# Mutating a minibinder against a DUF7684 domain-containing protein

The target was a DUF7684 domain-containing protein from Pseudomonadota.

Target sequence: MRYAHICLLNVFMKIEYLNIKPNAENLSVLSSEPFRAIVVVEEPVSPEWRHNLSRSLVKAGCLYMMAWGIEASSWDDSVDHANLEAFSYGDIPKEKCVMTTWHDNEPLEAVFTYSKRLAHHPVLDLEKTVIVHIASTSKESDYLSMYIDI

Starting binder sequence: QNEKEKELKKKIIRLEQELKSLLQKLLQMAQRKKKSKGGRKESRKRMNIIKQKVRYVLKALLKAFEELEEAEQ

The predicted pose of the binder on its target:
Amino acid sequence: MRYAHICLLNVFMKIEYLNIKPNAENLSVLSSEPFRAIVVVEEPVSPEWRHNLSRSLVKAGCLYMMAWGIEASSWDDSVDHANLEAFSYGDIPKEKCVMTTWHDNEPLEAVFTYSKRLAHHPVLDLEKTVIVHIASTSKESDYLSMYIDI
Amino acid sequence: QNEKEKELKKKIIRLEQELKSLLQKLLQMAQRKKKSKGGRKESRKRMNIIKQKVRYVLKALLKAFEELEEAEQ
Repeated sequence: MRYAHICLLNVFMKIEYLNIKPNAENLSVLSSEPFRAIVVVEEPVSPEWRHNLSRSLVKAGCLYMMAWGIEASSWDDSVDHANLEAFSYGDIPKEKCVMTTWHDNEPLEAVFTYSKRLAHHPVLDLEKTVIVHIASTSKESDYLSMYIDI
Repeated sequence: QNEKEKELKKKIIRLEQELKSLLQKLLQMAQRKKKSKGGRKESRKRMNIIKQKVRYVLKALLKAFEELEEAEQ
């Protein structure tokens, strides 16, 4: 019977989860395609480490970054700076321009909703989303379930 | 058809909200006048990237409006 095939073909959502320990050494973010990043910051980090991760996100192909948690507006600024730096502080090509937001005084669920419904890149359709969780402990199952259920 | 018009209207709404967010960032930066000389240089650099983003969002909005007009014919 082909009924189940038709239902399954309608829904694929690329959502991934990456836990990074605060101030961890040797940051390397890799992606085979452009992506959205939801940067969930549960613990403080040094400004230098924040800048290094921001550079790694831009280099890996992040084109939309949504920051939530501790110093969220500083993460927005750091990713913008990393994007500008990658192009020698000149004009950034439209297909390499990283859109950034920060989300204060909102629950994380609102940021996940924003990612699914509003985080649109003006030039490219982004099909992959990565939850970049900066914390000493993983919440992979909880966060993936929350994102999928919204 | 009707489905294409619906998709374009959703895209326009998303782009309009993106533009609003970018303009709010520019307004916040223009209202901060107590920065040191070094901080003012960094603020100008960030303002330039936000202005680049505004240009790209406006171009995408204009394209989406043109496509909507064509789909309504």

Nothing here was measured in the laboratory: all structures and binding effects are computational predictions.

1. The first mutant carried E18M, in the binder's first helix. E18 lay against target strand residues Y64 and M99 and hydrogen-bonded to Y64. Binding-wise, the variant was predicted to be improved, and it became the current lead. M18 kept both neighbors without the hydrogen bond, while binder R14 gained a hydrogen bond to target H120 and binder V57 left target P122. Methionine probably suited this largely nonpolar patch better than a partly buried charge did.

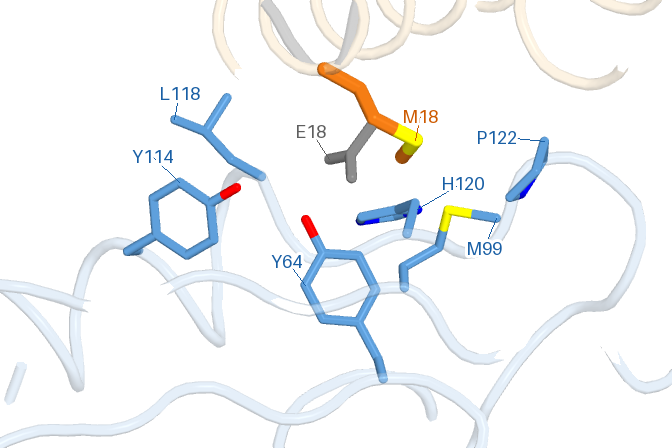
E18M near target Y64 and M99, with the old side chain in gray, the new one in orange and target residues in blue. Here and below, any dashes link polar atoms that lie close in one sampled model; the text goes by what most predictions agree on, which may be fewer bonds.

2. M18K/S21G changed two first-helix positions: M18 rested on target Y64 and M99, and S21 grazed target T101. The predicted effect on affinity was severely detrimental, and the pair was dropped. The binder docked differently, with K18 forming salt bridges to target D76 and D80 and a hydrogen bond to T100. Lysine may have been unwelcome on the nonpolar patch, and glycine, which had no lasting contact, may have loosened the helix.

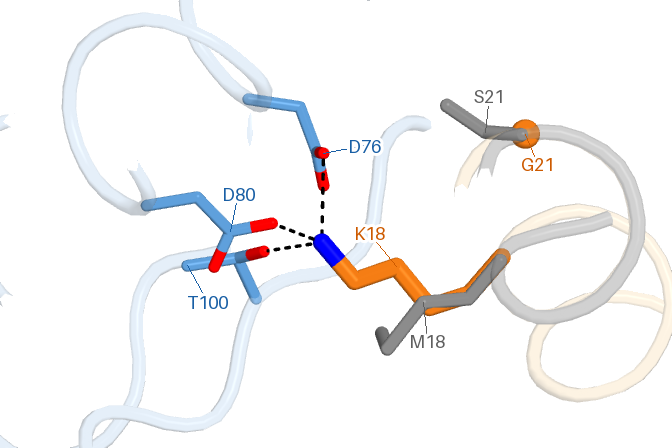
M18K/S21G near target D76, D80 and T100, with the old binder laid onto the new pose.

3. A30G altered a first-helix residue that had no persistent contact with the target. It probably made no difference to binding, according to the prediction, and was not kept. G30 likewise found no partner, so the interface apparently had little to gain or lose here.

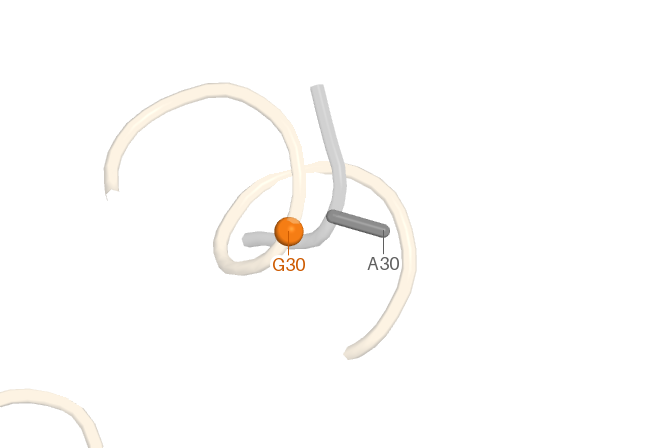
A30G, with no target residue close enough to be drawn.

4. L15F/I49P involved both helices. L15 touched target P122, while I49, in the second helix, sat among target D80, N83, L84 and I92. The pair made predicted binding much weaker and was rejected. F15 still reached P122, but P49 kept only D80 and L84, and binder R46 lost its salt bridge to target D76. Proline's tendency to disrupt helices was a plausible cause, although neither mutation was tested alone.

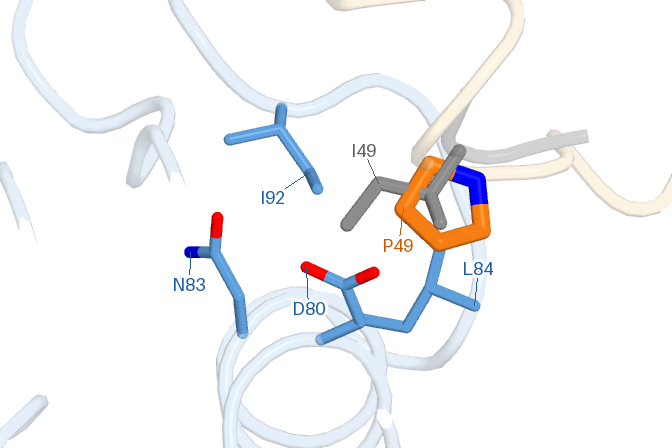
I49P beside target D80, N83, L84 and I92.

5. R46Q/I49M again replaced I49, together with second-helix R46, which formed salt bridges to D76 and D77 on a target helix. In terms of binding, the variant was predicted to be greatly impaired, and the current lead stood. No reliable placement of the binder emerged, so new contacts could not be read. Lost charge pairing or a poorer fit at position 49 might have contributed.

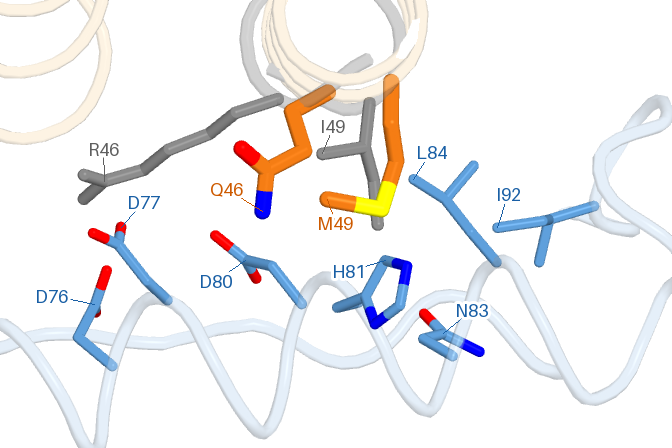
R46Q/I49M with target D76, D77, D80, L84 and I92.

6. The next mutant was R14Y/K53R. R14, in the first helix, leaned on target L118 and H120. K53, in the second, paired with target D80, lay along C97 and M99, and hydrogen-bonded to T100 and the V98 backbone. The computed effect on affinity was strongly detrimental, and both mutations were discarded. The modelled complex was too uncertain to interpret. Arginine's broader tip may not have fitted the lysine site, but the tyrosine could also have been responsible.

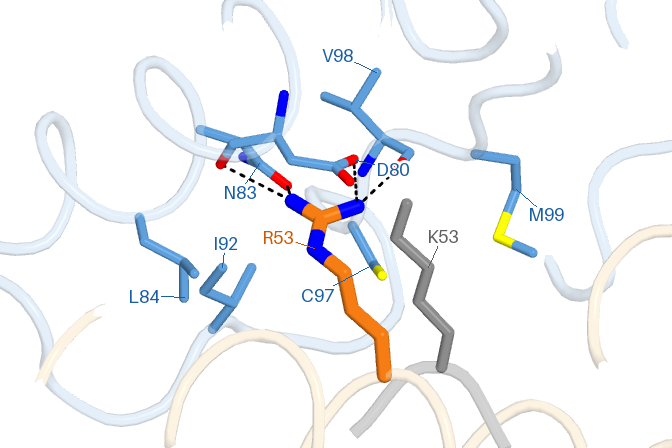
K53R among target D80, C97, V98 and M99.

7. Y56W enlarged a second-helix residue that rested on target P93, K94 and C97 and hydrogen-bonded to the I92 backbone. The prediction indicated that it probably impaired binding severely, so it was not adopted. W56 kept K94 and C97 and extended to target M99, H121, P122 and V123. Meanwhile, binder I49 lost target D80 and N83, and binder Q52 lost its bond to I92. The larger ring seemed to gain contacts at its neighbors' expense.

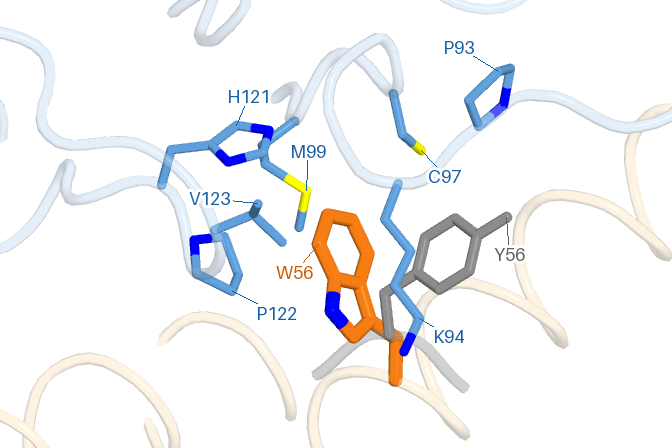
Y56W with target K94, C97, M99, P122 and V123.

8. E42K/R46H changed second-helix residues one turn apart. E42 only brushed target H81, whereas R46 paired with target D76 and D77. The mutations left predicted binding about the same and were not retained. K42 stayed marginal, and H46 lay against target D77, D80 and H81, hydrogen-bonding to D80. New salt bridges from binder K25 to D80 and binder R32 to D77 may have offset those lost.

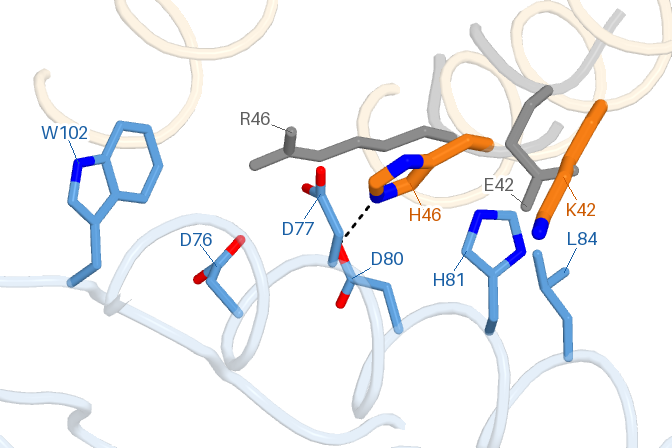
E42K/R46H near target D76, D77, D80 and H81.

9. Q52H replaced a second-helix glutamine that hydrogen-bonded to the backbone of target loop residue I92. Binding-wise, the variant was predicted to be badly impaired, and it was set aside. It gave no trustworthy docking arrangement, so contacts could not explain the loss. One possibility was that a rigid ring fitted poorly against this loop.

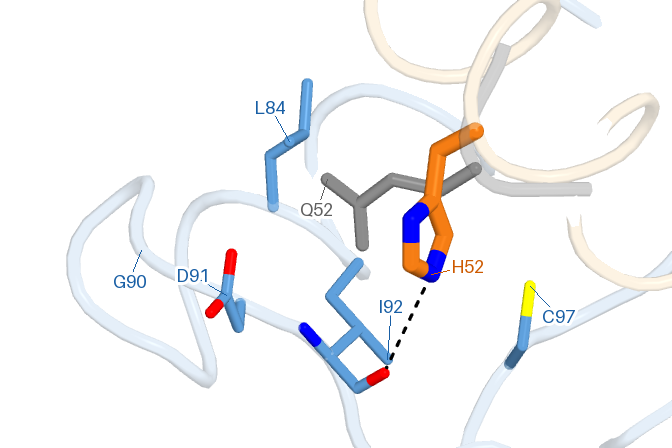
Q52H beside target G90, D91 and I92.

10. K11R/K59E replaced one lysine in each helix, neither of which had a stable target contact in the current lead. The expected effect on affinity was beneficial, and both mutations joined E18M in the current lead. R11 hydrogen-bonded to the backbone of target P122, E59 lightly touched target K94, and binder Q52 gained contact with target D91. Either the new bond or a more favorable charge near K94 could have helped.

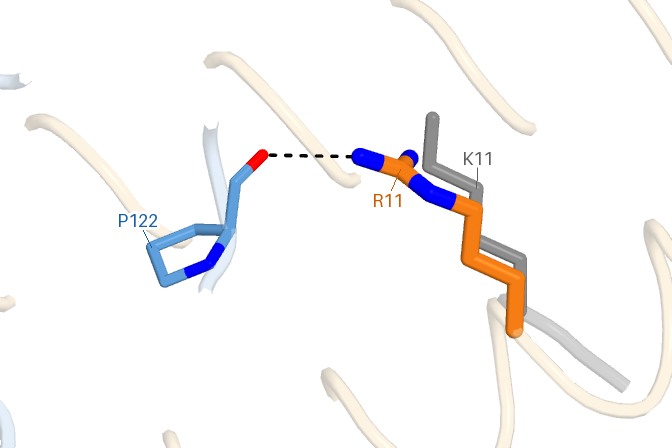
K11R next to target P122.

11. Q52M/E59D came next. Q52 touched target D91 and hydrogen-bonded to the G90 and I92 backbones, while E59 skimmed target K94. As modelled, the pair probably made no difference to binding, and it was not carried forward. M52 rested on I92, D59 had no regular partner, and binder I49 lost target N83. The backbone bonds thus appeared replaceable, perhaps because flexible methionine could settle against the loop instead.

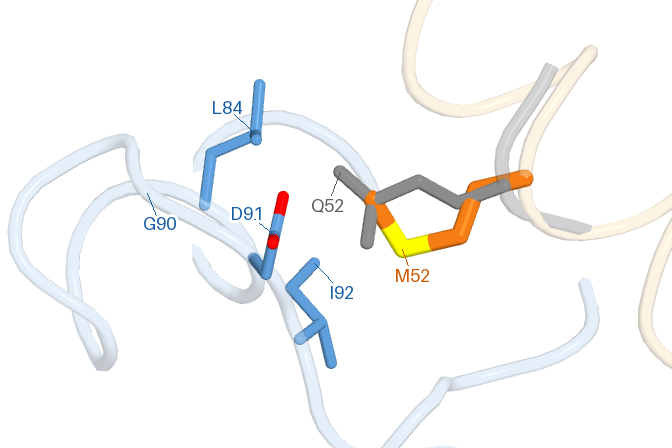
Q52M with target L84, G90, D91 and I92.

12. L15V/K25Y altered the first helix. L15 touched target P122, and K25 paired with target D76, hydrogen-bonded to T100 and lay against W102. The mutations made computed binding no different overall, and the current lead stayed. The binder shifted, leaving V15 without a partner, Y25 just reaching T100, and M18 off its patch. New links from binder R14, Q17 and Q28 to target D125, H120 and W102, respectively, may have compensated.

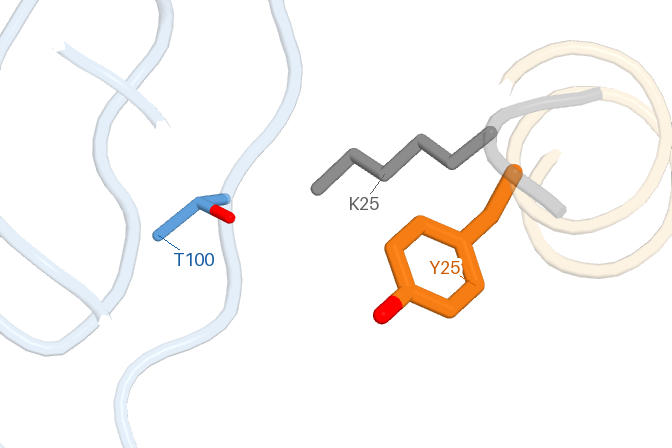
K25Y near target T100, with the old binder laid onto the new pose.

13. I49L/Y56I changed two second-helix positions. I49 contacted target D80, N83 and I92, while Y56 met target P93, K94 and C97 and bonded to the I92 backbone. For binding, the variant was predicted to be improved, and it became the current lead. L49 nestled against target D80, L84 and I92, I56 against K94, C97 and P122, and binder R46 gained target H81. Aliphatic side chains may have fitted well enough to outweigh the loss of the tyrosine's hydrogen bond and some binder Q52 contacts, but neither mutation could be credited separately.

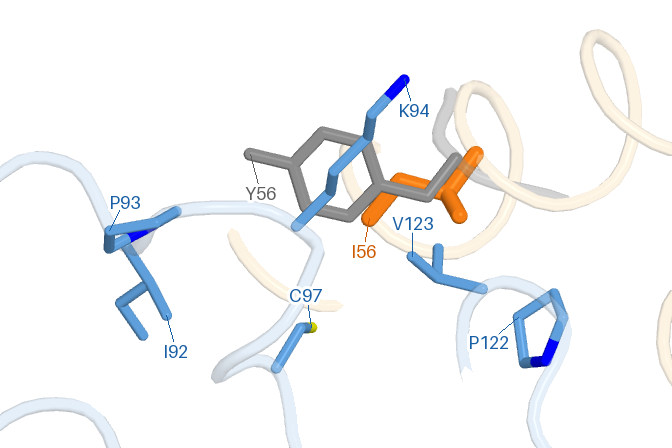
Y56I among target I92, P93, K94, C97 and P122.

14. R40Q/R46K replaced two second-helix arginines. R40 made no sustained contact, whereas R46 now formed salt bridges with target D76, D77 and D80. No effect on affinity was expected from the calculation, and the pair was not kept. Q40 remained unengaged and K46 preserved the salt bridges, suggesting that lysine could serve this acidic patch equally well.

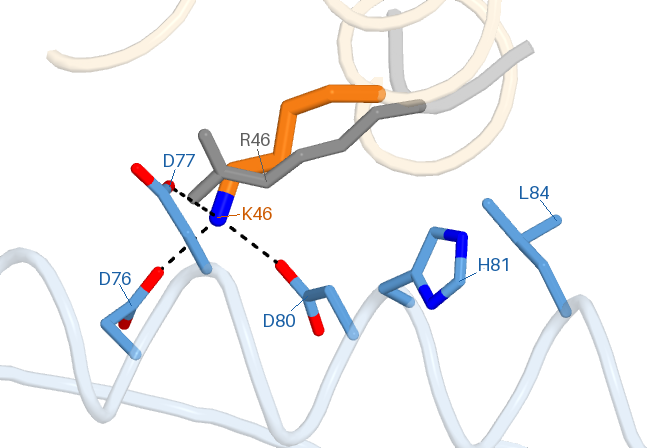
R46K facing target D76, D77 and D80.

15. K45Q/R46K combined the same exchange at the acidic patch with a mutation of adjacent K45, which lay against target Y89. By prediction, it probably made no difference to binding, leaving the current lead in place. K46 again held the salt bridges, and Q45 still met Y89, so that contact apparently did not require a charge.

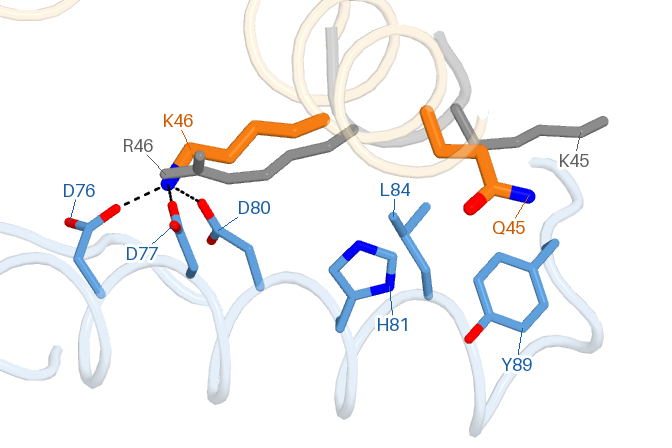
K45Q/R46K with target D76, D77, D80 and Y89.

16. E42A shortened a second-helix side chain that made only glancing contact with target H81. It left modelled binding essentially unchanged and was not adopted. A42 touched H81 just as faintly, consistent with a peripheral position that contributed little.

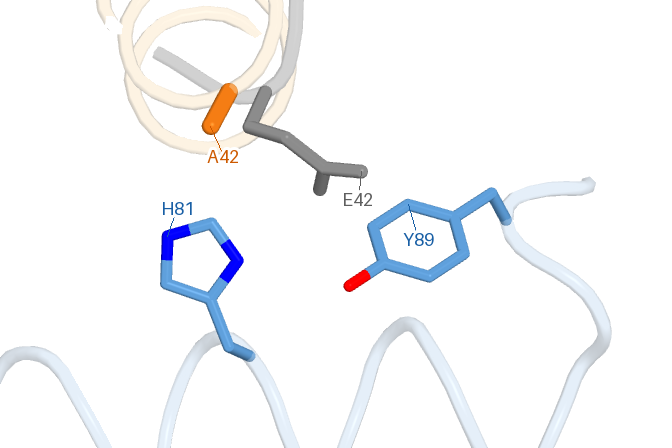
E42A near target H81 and Y89.

17. R46E/K53E reversed two charges on the second helix. R46 paired with target D76, D77 and D80, while K53 paired with D80, touched C97 and M99, and bonded to the V98 backbone. Binding-wise, the variant was predicted to be about unchanged, and it was not retained. However, the binder took a different position, in which neither glutamate held a target contact. Repulsion from the acidic patch probably disfavored the original arrangement, so the tie did not show that these sites accepted negative charge.

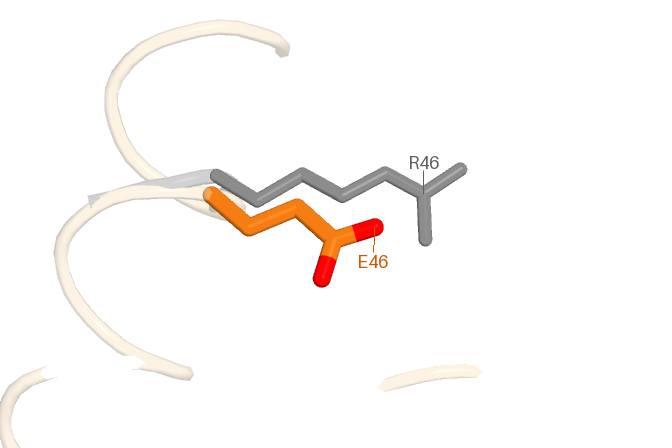
R46E, with the old binder laid onto the new pose and no target residue close enough to be drawn.

18. R11K/R46K put lysines in place of R11, which bonded to the target P122 backbone, and R46, which engaged the acidic patch. The predicted effect on affinity was negligible, and the current lead remained. K46 kept the salt bridges, while K11 lost the backbone bond. That bond therefore seemed dispensable here, leaving the earlier gain from K11R/K59E without a clear explanation.

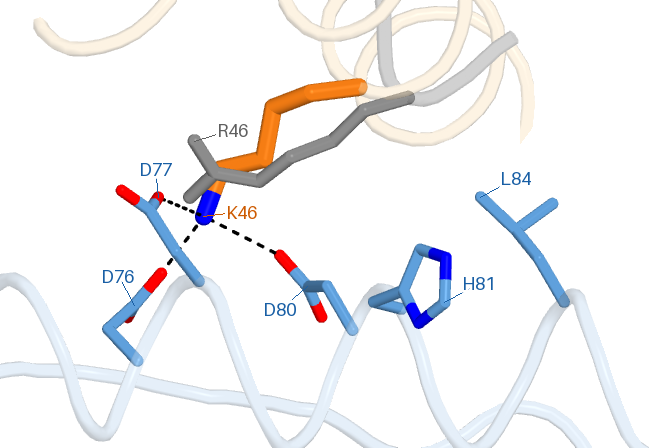
R46K beside target D76, D77, D80, H81 and L84.

The best design overall was mutant 13, which carried K11R/E18M/I49L/Y56I/K59E. It was predicted to bind far better than the starting design, with a confidently modelled interface.

Final binder sequence: QNEKEKELKKRIIRLEQMLKSLLQKLLQMAQRKKKSKGGRKESRKRMNLIKQKVRIVLEALLKAFEELEEAEQ

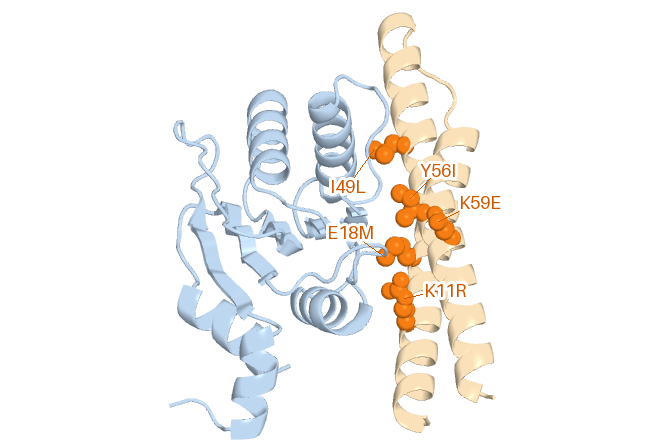
The whole final complex, with the target in pale blue, the binder in pale orange and side chains that differ from the start as orange spheres.

Against this target, the predictions favored nonpolar side chains of moderate size at three binder positions. Methionine at 18 covered target Y64 and M99 and was the only gain traced to a single mutation. Leucine at 49, against target L84 and I92, and isoleucine at 56, against target K94, C97 and P122, were favored as a pair. So were R11 and E59 at the binder's rim, for less certain reasons.

In this binding arrangement, the predictions also favored positive charges facing target D76, D77 and D80, supplied by binder K25, K53 and either arginine or lysine at 46. Histidine at 46 was tolerated alongside E42K. Binder R14 and L15 covered the target stretch from L118 to P122, and position 52 accepted a flexible glutamine or methionine beside target I92. Binder positions 30, 40, 42 and 45 tolerated the mutations tried.

The predictions argued most directly against tryptophan at 56 and histidine at 52. They also disfavored M18K/S21G, L15F/I49P, R46Q/I49M and R14Y/K53R, although the blame within each pair remained unresolved. L15V/K25Y and R46E/K53E moved the binder without any predicted gain.